The starting design was a nanobody modelled against a helical face of the fatty acid metabolism regulator protein from Desulfovibrionaceae. All structures and changes in binding described here were computed, and none was measured.

Target sequence: MKRDIILDTAARLFAERGFSNTPTSLLAKEAGVAEGTIFRHFRTKDDIFLTLITNVKNQLIEDIEKYLEVREPENALEKVESVIKSFYVFVKKNHMEFSLIFRDAPTRYCGNSEDFFIQIKEIYAYVTGYLCDSIDEGKLDGSIIADIDAQETADMLMATMVGLVRGMHFGFIEPSDNMLKTVLRNFKKILC

Starting nanobody: QWQLVESGGGLVQAGGSLRLSCTASGFSLYLYRSGWYRQTAGNEREWVAFINFAGTTKYADSVKGRFTISRDNAKNTVYLQMNSLKPEDTAVYYCATQLHGFPNESSWGQGTPVTVSS

Co-folded model of the target and the binder:
């Protein structure tokens, strides 16, 4: 109960103000708890942030896998499209939490905490690895062209999705169902 | 801290079967590419099979149809079921993992010997 309230409050404050600009006293005040209660649940402010990042990673993976289980893609191109679609839907639903990964994490990485960096690496590795392996499968099942580098293409697709997330977060790009359709249409042209 | 522990090796007659297990501690195998390699004395390690995080499997031509790789995420364990074993399958078998796109985030087990007698 109080642990979840602290996490929800921290996600909002970190997204609005940034990790460095959110002292634990402000977090306690906004969560309606004593500051000592925060430290009863979390050893440090870094532990709160790490927990939020870990939860986002786990939820992203779970949502993608559930979508694929229900969708039952017929070929590798459909797998790629399903990963892109489920990633986009997840980001739209969870943009505040997801912005923590792409707004503040590089600053913490320049600090000295490999714990944060490994979480980011695992998110990238999961998404790009799935895309890369699916692109290679598509070369074999004929749904994806053979004359592309699977790893470089997966990295390009991920970089595009990250750029869309950041643009939507900062209000440079309006989120819409048409944007997803455009993304899928253009990625399909690259893969076919 | 991060460990891979193989088990299930041993001596078996040609035509027999063995099941190798590789259990990870300190990290989740689910997020990593997992595979089996084998090595005979004086030779480089040769790839045998892998399973990616999405569950797709691939096999070396020399073992295709005879070996099956699988993963149990709840037990954090990857398996290699080896059927119809041949004397040329004799080797030390190694479990290995790698985080996709980050080759420095990888681990190897210490190996489990398999001997197939004729």

Residues were numbered sequentially along each chain, not by an antibody scheme. In the binder's CDR1 loop, Tyr30 hydrogen-bonded to target Glu65, while Leu31 lay against target Glu122 and Tyr32 hydrogen-bonded to it. In CDR2, Phe53 covered target Tyr126, Gly129 and Tyr130, Ala54 also touched Tyr130, and Asn52 hydrogen-bonded to target Asp133. In CDR3, Leu99, His100, Phe102 and Glu105 lined the target surface from Ile118 to Cys132, with His100 also reaching target Gln151. Each candidate was made from and compared with the baseline, the best design up to that point.

The first candidate combined Tyr32Asn with Phe102Tyr, and its predicted binding was much weaker. Tyr32 had hydrogen-bonded to target Glu122, and Phe102 had rested on target Lys121 and Ala125. Asparagine may have fallen short of the glutamate, or the new hydroxyl may have fitted poorly, but no reliable pose emerged and the two swaps could not be separated.

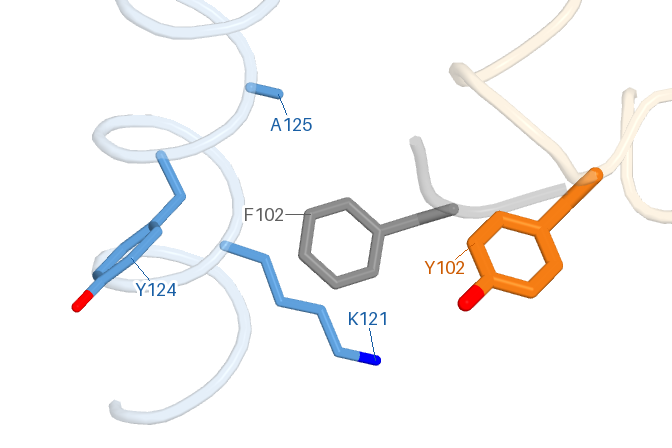
Phe102Tyr is overlaid on the baseline pose, with the old side chain gray, the new one orange, and target Lys121, Tyr124 and Ala125 blue. The close-ups each come from a single predicted structure, whose polar contacts are dashed; the description keeps to bonds found in a majority of the models.

With His100Val, predicted affinity decreased. The histidine had spanned target Ala125, Thr128, Gly129 and Cys132 and hydrogen-bonded to Gln151. The candidate's placement was uncertain, but a short, branched valine probably could not replace either the flat ring or its polar contact.

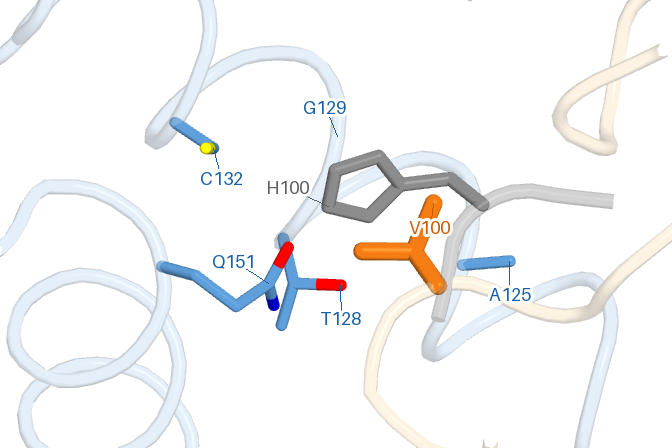
His100Val is shown with target Ala125, Thr128, Gly129, Cys132 and Gln151.

His100Trp, at the same position, was far inferior by the score. The model could not position this binder with confidence. Tryptophan retains a ring and a hydrogen-bond donor, so the likely difficulty was shape: its fused rings may have been too broad for the surface between target Ala125 and Gln151.

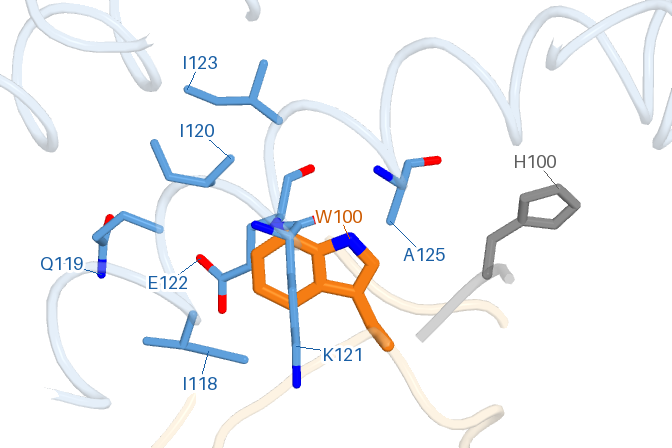
His100Trp is laid onto the baseline pose near target Ile118, Lys121, Glu122 and Ala125.

The swap Tyr32Phe gave much lower predicted affinity. It removed only the hydroxyl, the group through which this side chain could hydrogen-bond to target Glu122. Although no dependable structure resulted, so small a chemical change suggested that the bond was an important anchor.

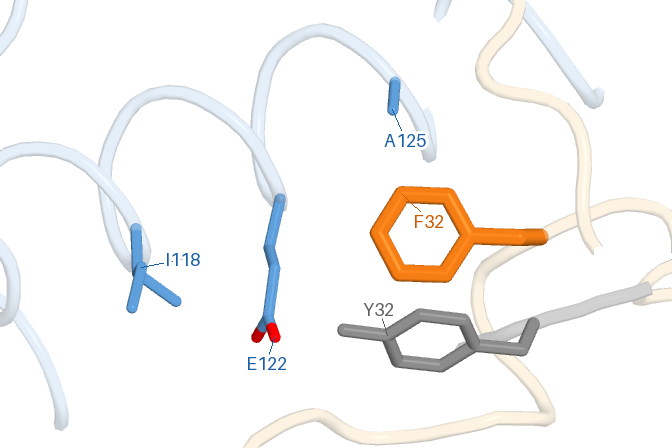
Tyr32Phe appears beside target Ile118, Glu122 and Ala125.

For Leu31Gln, predicted binding was weaker. Leucine had leaned against target Glu122, and the glutamine's contacts could not be established. A polar amide costs more to remove from water than a hydrocarbon does, which may have made it a poorer packing partner.

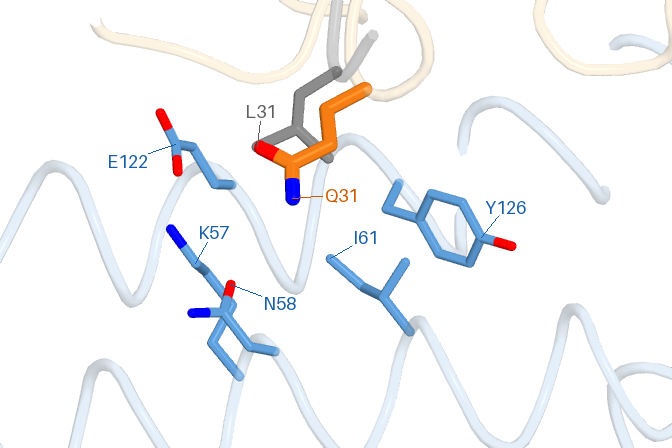
Leu31Gln is drawn with target Lys57, Asn58, Ile61, Glu122 and Tyr126.

Glu105Ala decreased predicted affinity sharply. The glutamate had formed a salt bridge with target Lys121 and lain against both that lysine and Ile118. Alanine offers neither the charge nor the reach, which plausibly explained why the candidate found no settled pose. The starting design remained the baseline.

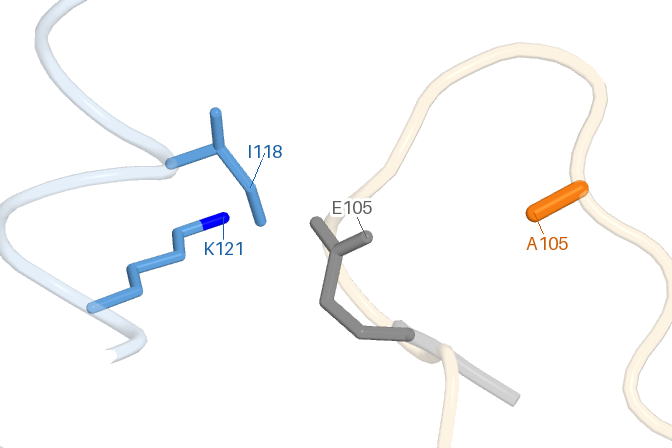
Glu105Ala is superimposed on the baseline pose next to target Ile118 and Lys121.

With Phe53Tyr, predicted binding was much stronger. The ring stayed on target Tyr126, Gly129 and Tyr130 and now touched Ala125, while the residue's backbone hydrogen-bonded to target Asp133. Binder Tyr32 also gained packing against target Glu122. In exchange, the hydrogen bonds from Tyr30 to target Glu65 and from Asn52 to target Asp133 were lost, as was His100's packing against target Gln151. The added hydroxyl had no evident bonding partner, so the benefit may have come from a reseating of the loops. This candidate became the baseline.

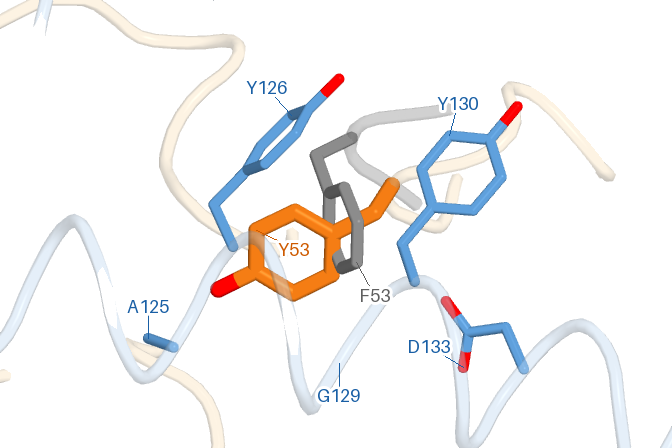
Phe53Tyr is shown with target Ala125, Tyr126, Gly129, Tyr130 and Asp133.

Leu31Glu was far inferior to the new baseline by the score. There, leucine had contacted target Ile61 as well as Glu122. The candidate yielded no trustworthy pose, but a carboxylate would be expected to suit the isoleucine poorly and repel the glutamate. Together with Leu31Gln, this pointed to a preference for a nonpolar side chain.

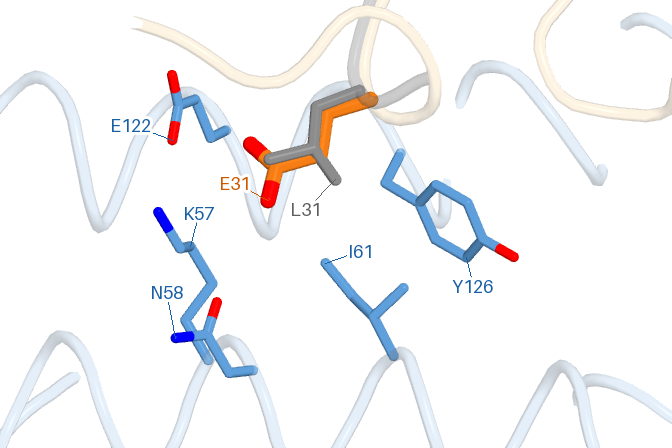
Leu31Glu is overlaid on the baseline pose among target Lys57, Ile61, Glu122 and Tyr126.

The candidate carrying Leu99Gly had much lower predicted affinity. Leucine had covered target Lys121, Glu122 and Ala125, and without it the binding geometry was unresolved. Glycine removed the whole side chain and may also have loosened CDR3.

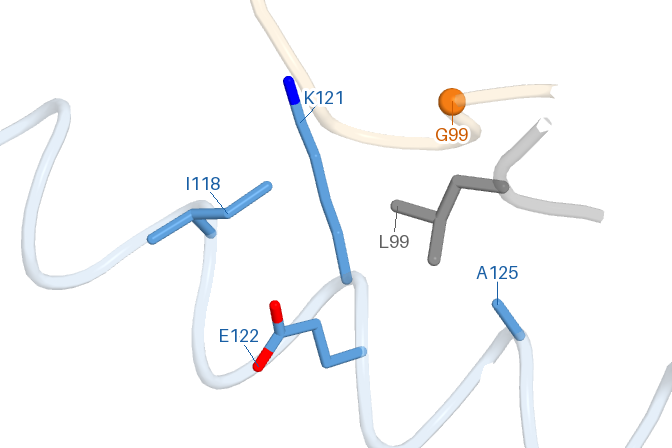
Leu99Gly is placed on the baseline pose with target Ile118, Lys121, Glu122 and Ala125.

Ala54His made predicted binding weaker. Alanine had touched only target Tyr130. Histidine kept that contact, extended over Asp133, Ser134 and Glu137, and hydrogen-bonded to Ser134, Glu137 and the Tyr130 backbone, while binder Tyr53 lost its contact with target Ala125. The richer contacts did not explain the result, although the larger residue may have disturbed its neighbor's seating.

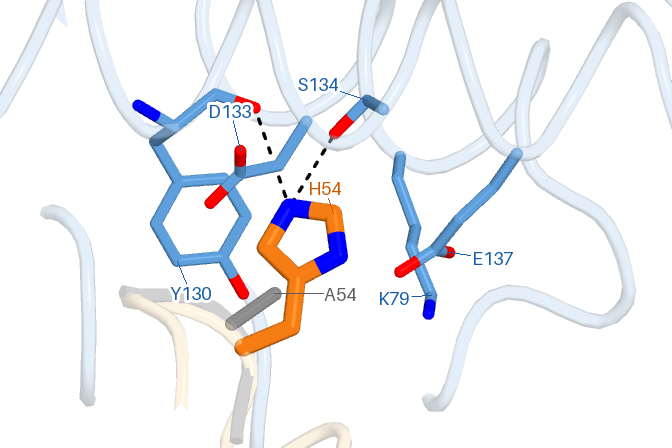
Ala54His appears with target Lys79, Tyr130, Asp133, Ser134 and Glu137.

After the swap Leu99Asp, predicted affinity decreased greatly. No reliable complex was obtained, but the swap put a short, charged group where leucine had met target Ala125 and the acidic Glu122. Any attraction to target Lys121 apparently did not compensate. As with glycine, lost nonpolar packing was a likely cause.

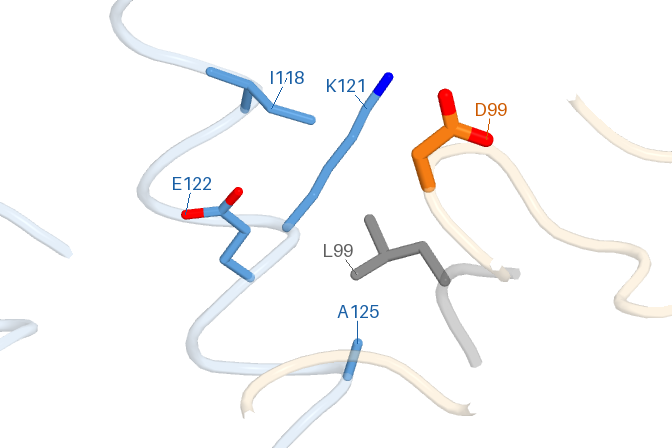
Leu99Asp is laid onto the baseline pose beside target Ile118, Lys121, Glu122 and Ala125.

Thr56His gave much weaker predicted binding. Like threonine, histidine hydrogen-bonded to target Glu137, and it also pressed against that residue. However, binder Tyr53 lost contact with target Ala125, and binder Glu105 with target Ile118. The extra bulk may therefore have shifted the binder at the expense of packing elsewhere.

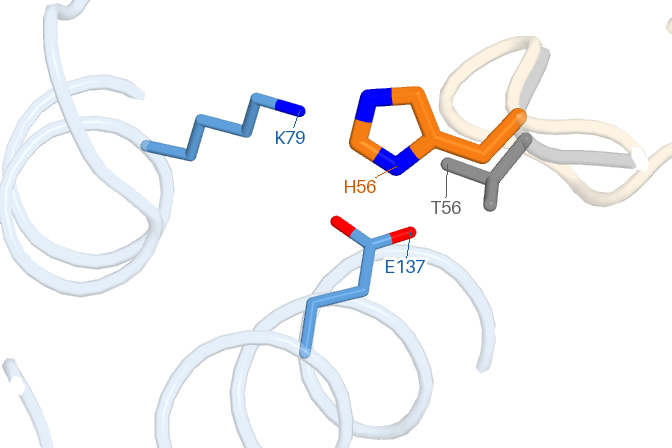
Thr56His is drawn with target Lys79 and Glu137.

For His100Tyr, predicted affinity was higher. Tyrosine preserved the contacts with target Ala125, Thr128, Gly129 and Cys132 and added packing against Tyr124 and Gln151. Where histidine had hydrogen-bonded to Gln151, tyrosine bonded to that residue's backbone and to target Asp155. Elsewhere, binder Thr56 settled against target Glu137, and binder Phe102 left target Ala125. A single ring tipped with a hydroxyl seemed to supply reach without tryptophan's width. The swap joined Phe53Tyr in the baseline.

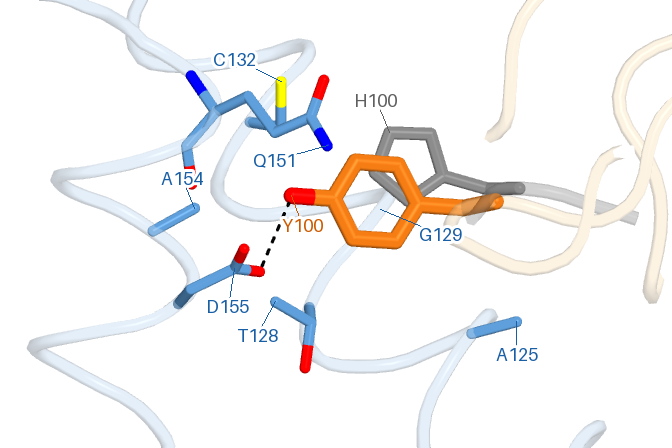
His100Tyr is shown among target Ala125, Thr128, Gly129, Cys132, Gln151 and Asp155.

Tyr100Ser was greatly inferior by the score. Its pose was too uncertain to interpret, but serine was presumably too short to cover the helix around target Thr128 or to reach Gln151 and Asp155. A hydroxyl without the ring appeared insufficient.

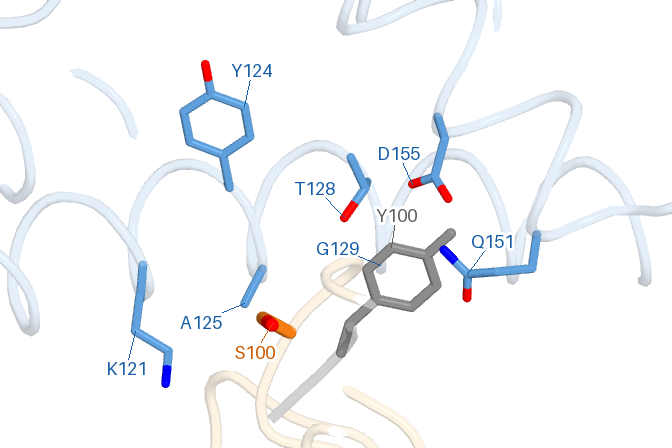
Tyr100Ser appears with target Tyr124, Ala125, Thr128, Gly129, Gln151 and Asp155.

A candidate paired Tyr30Ile with Asn104Glu, and predicted affinity increased. Tyr30 had by then touched only target Ile61, whereas isoleucine met both Ile61 and Glu65. Asn104 had made no persistent target contact, whereas glutamate formed a salt bridge with target Lys121 alongside binder Glu105. The backbone of binder Ala54 gained a hydrogen bond to target Lys79, and Thr56 lost its packing against target Glu137. Either the aliphatic packing or the charge pairing could have helped, since neither swap was tested alone. Both were carried forward.

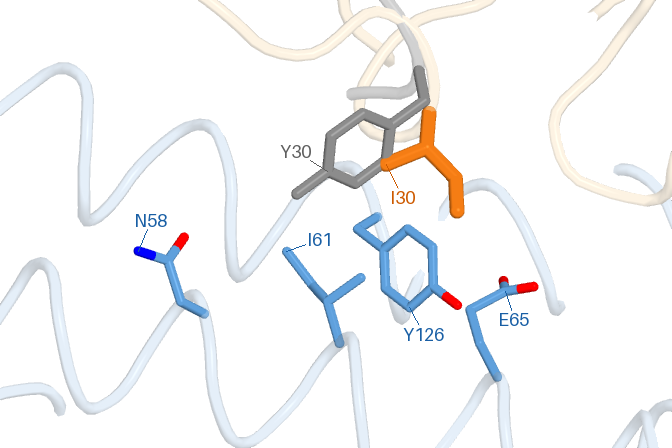
Tyr30Ile is drawn with target Asn58, Ile61, Glu65 and Tyr126.

With Tyr53Leu, predicted binding was much weaker. Leucine retained contact with target Gly129 and Tyr130, and its backbone still hydrogen-bonded to Asp133, but packing against Ala125, Tyr126 and Asp133 disappeared. Binder Phe102 regained target Ala125 without making up the difference. A branched side chain probably could not cover the flat patch around Gly129 as a ring did, and the baseline was kept.

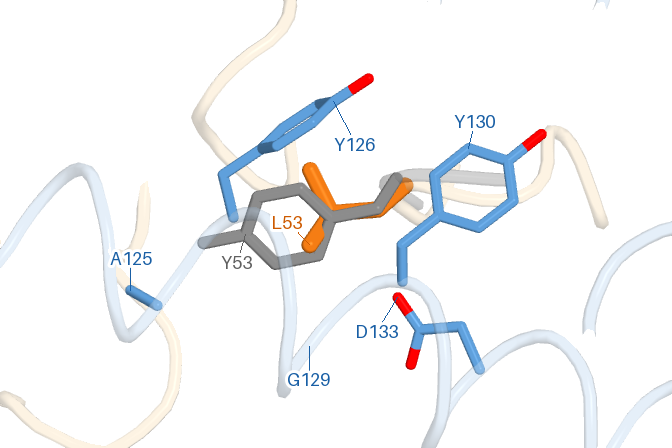
Tyr53Leu is shown beside target Ala125, Tyr126, Gly129, Tyr130 and Asp133.

The best design overall carried Tyr30Ile, Phe53Tyr, His100Tyr and Asn104Glu. Its predicted affinity was much higher than that of the starting design, and its interface was modelled with confidence.

Final nanobody: QWQLVESGGGLVQAGGSLRLSCTASGFSLILYRSGWYRQTAGNEREWVAFINYAGTTKYADSVKGRFTISRDNAKNTVYLQMNSLKPEDTAVYYCATQLYGFPEESSWGQGTPVTVSS

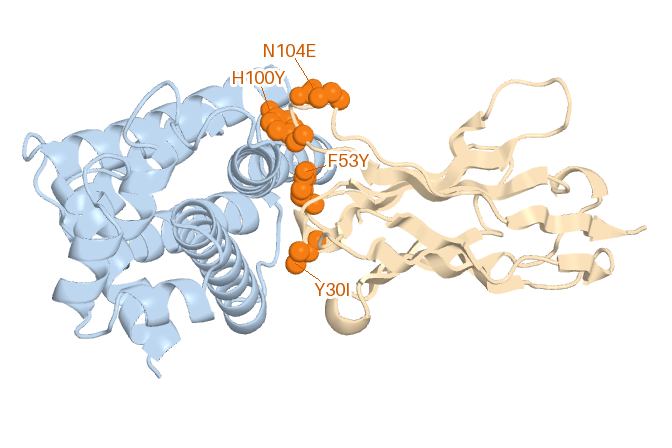
The whole final complex is shown with the target pale blue, the binder pale orange, and side chains that differ from the start as orange spheres.

Taken together, the predictions favored tyrosines at binder positions 53 and 100, both lying over the small target residues Ala125 and Gly129, with Tyr100 reaching on to Gln151 and Asp155. Around target Glu122, they favored nonpolar leucines at binder positions 31 and 99 and a hydrogen-bonding tyrosine at 32. Target Lys121 was best served by an acidic side chain at binder position 105, while a further glutamate at 104 and isoleucine at 30 were supported only as a pair.

The predictions argued against removing the hydroxyl at binder position 32, the charge at 105 or the rings at 53 and 100. They also disfavored tryptophan at 100, polar or acidic residues at 31, and glycine or aspartate at 99. At positions 54 and 56, the smaller alanine and threonine were preferred to histidine, even though histidine touched more of the target locally.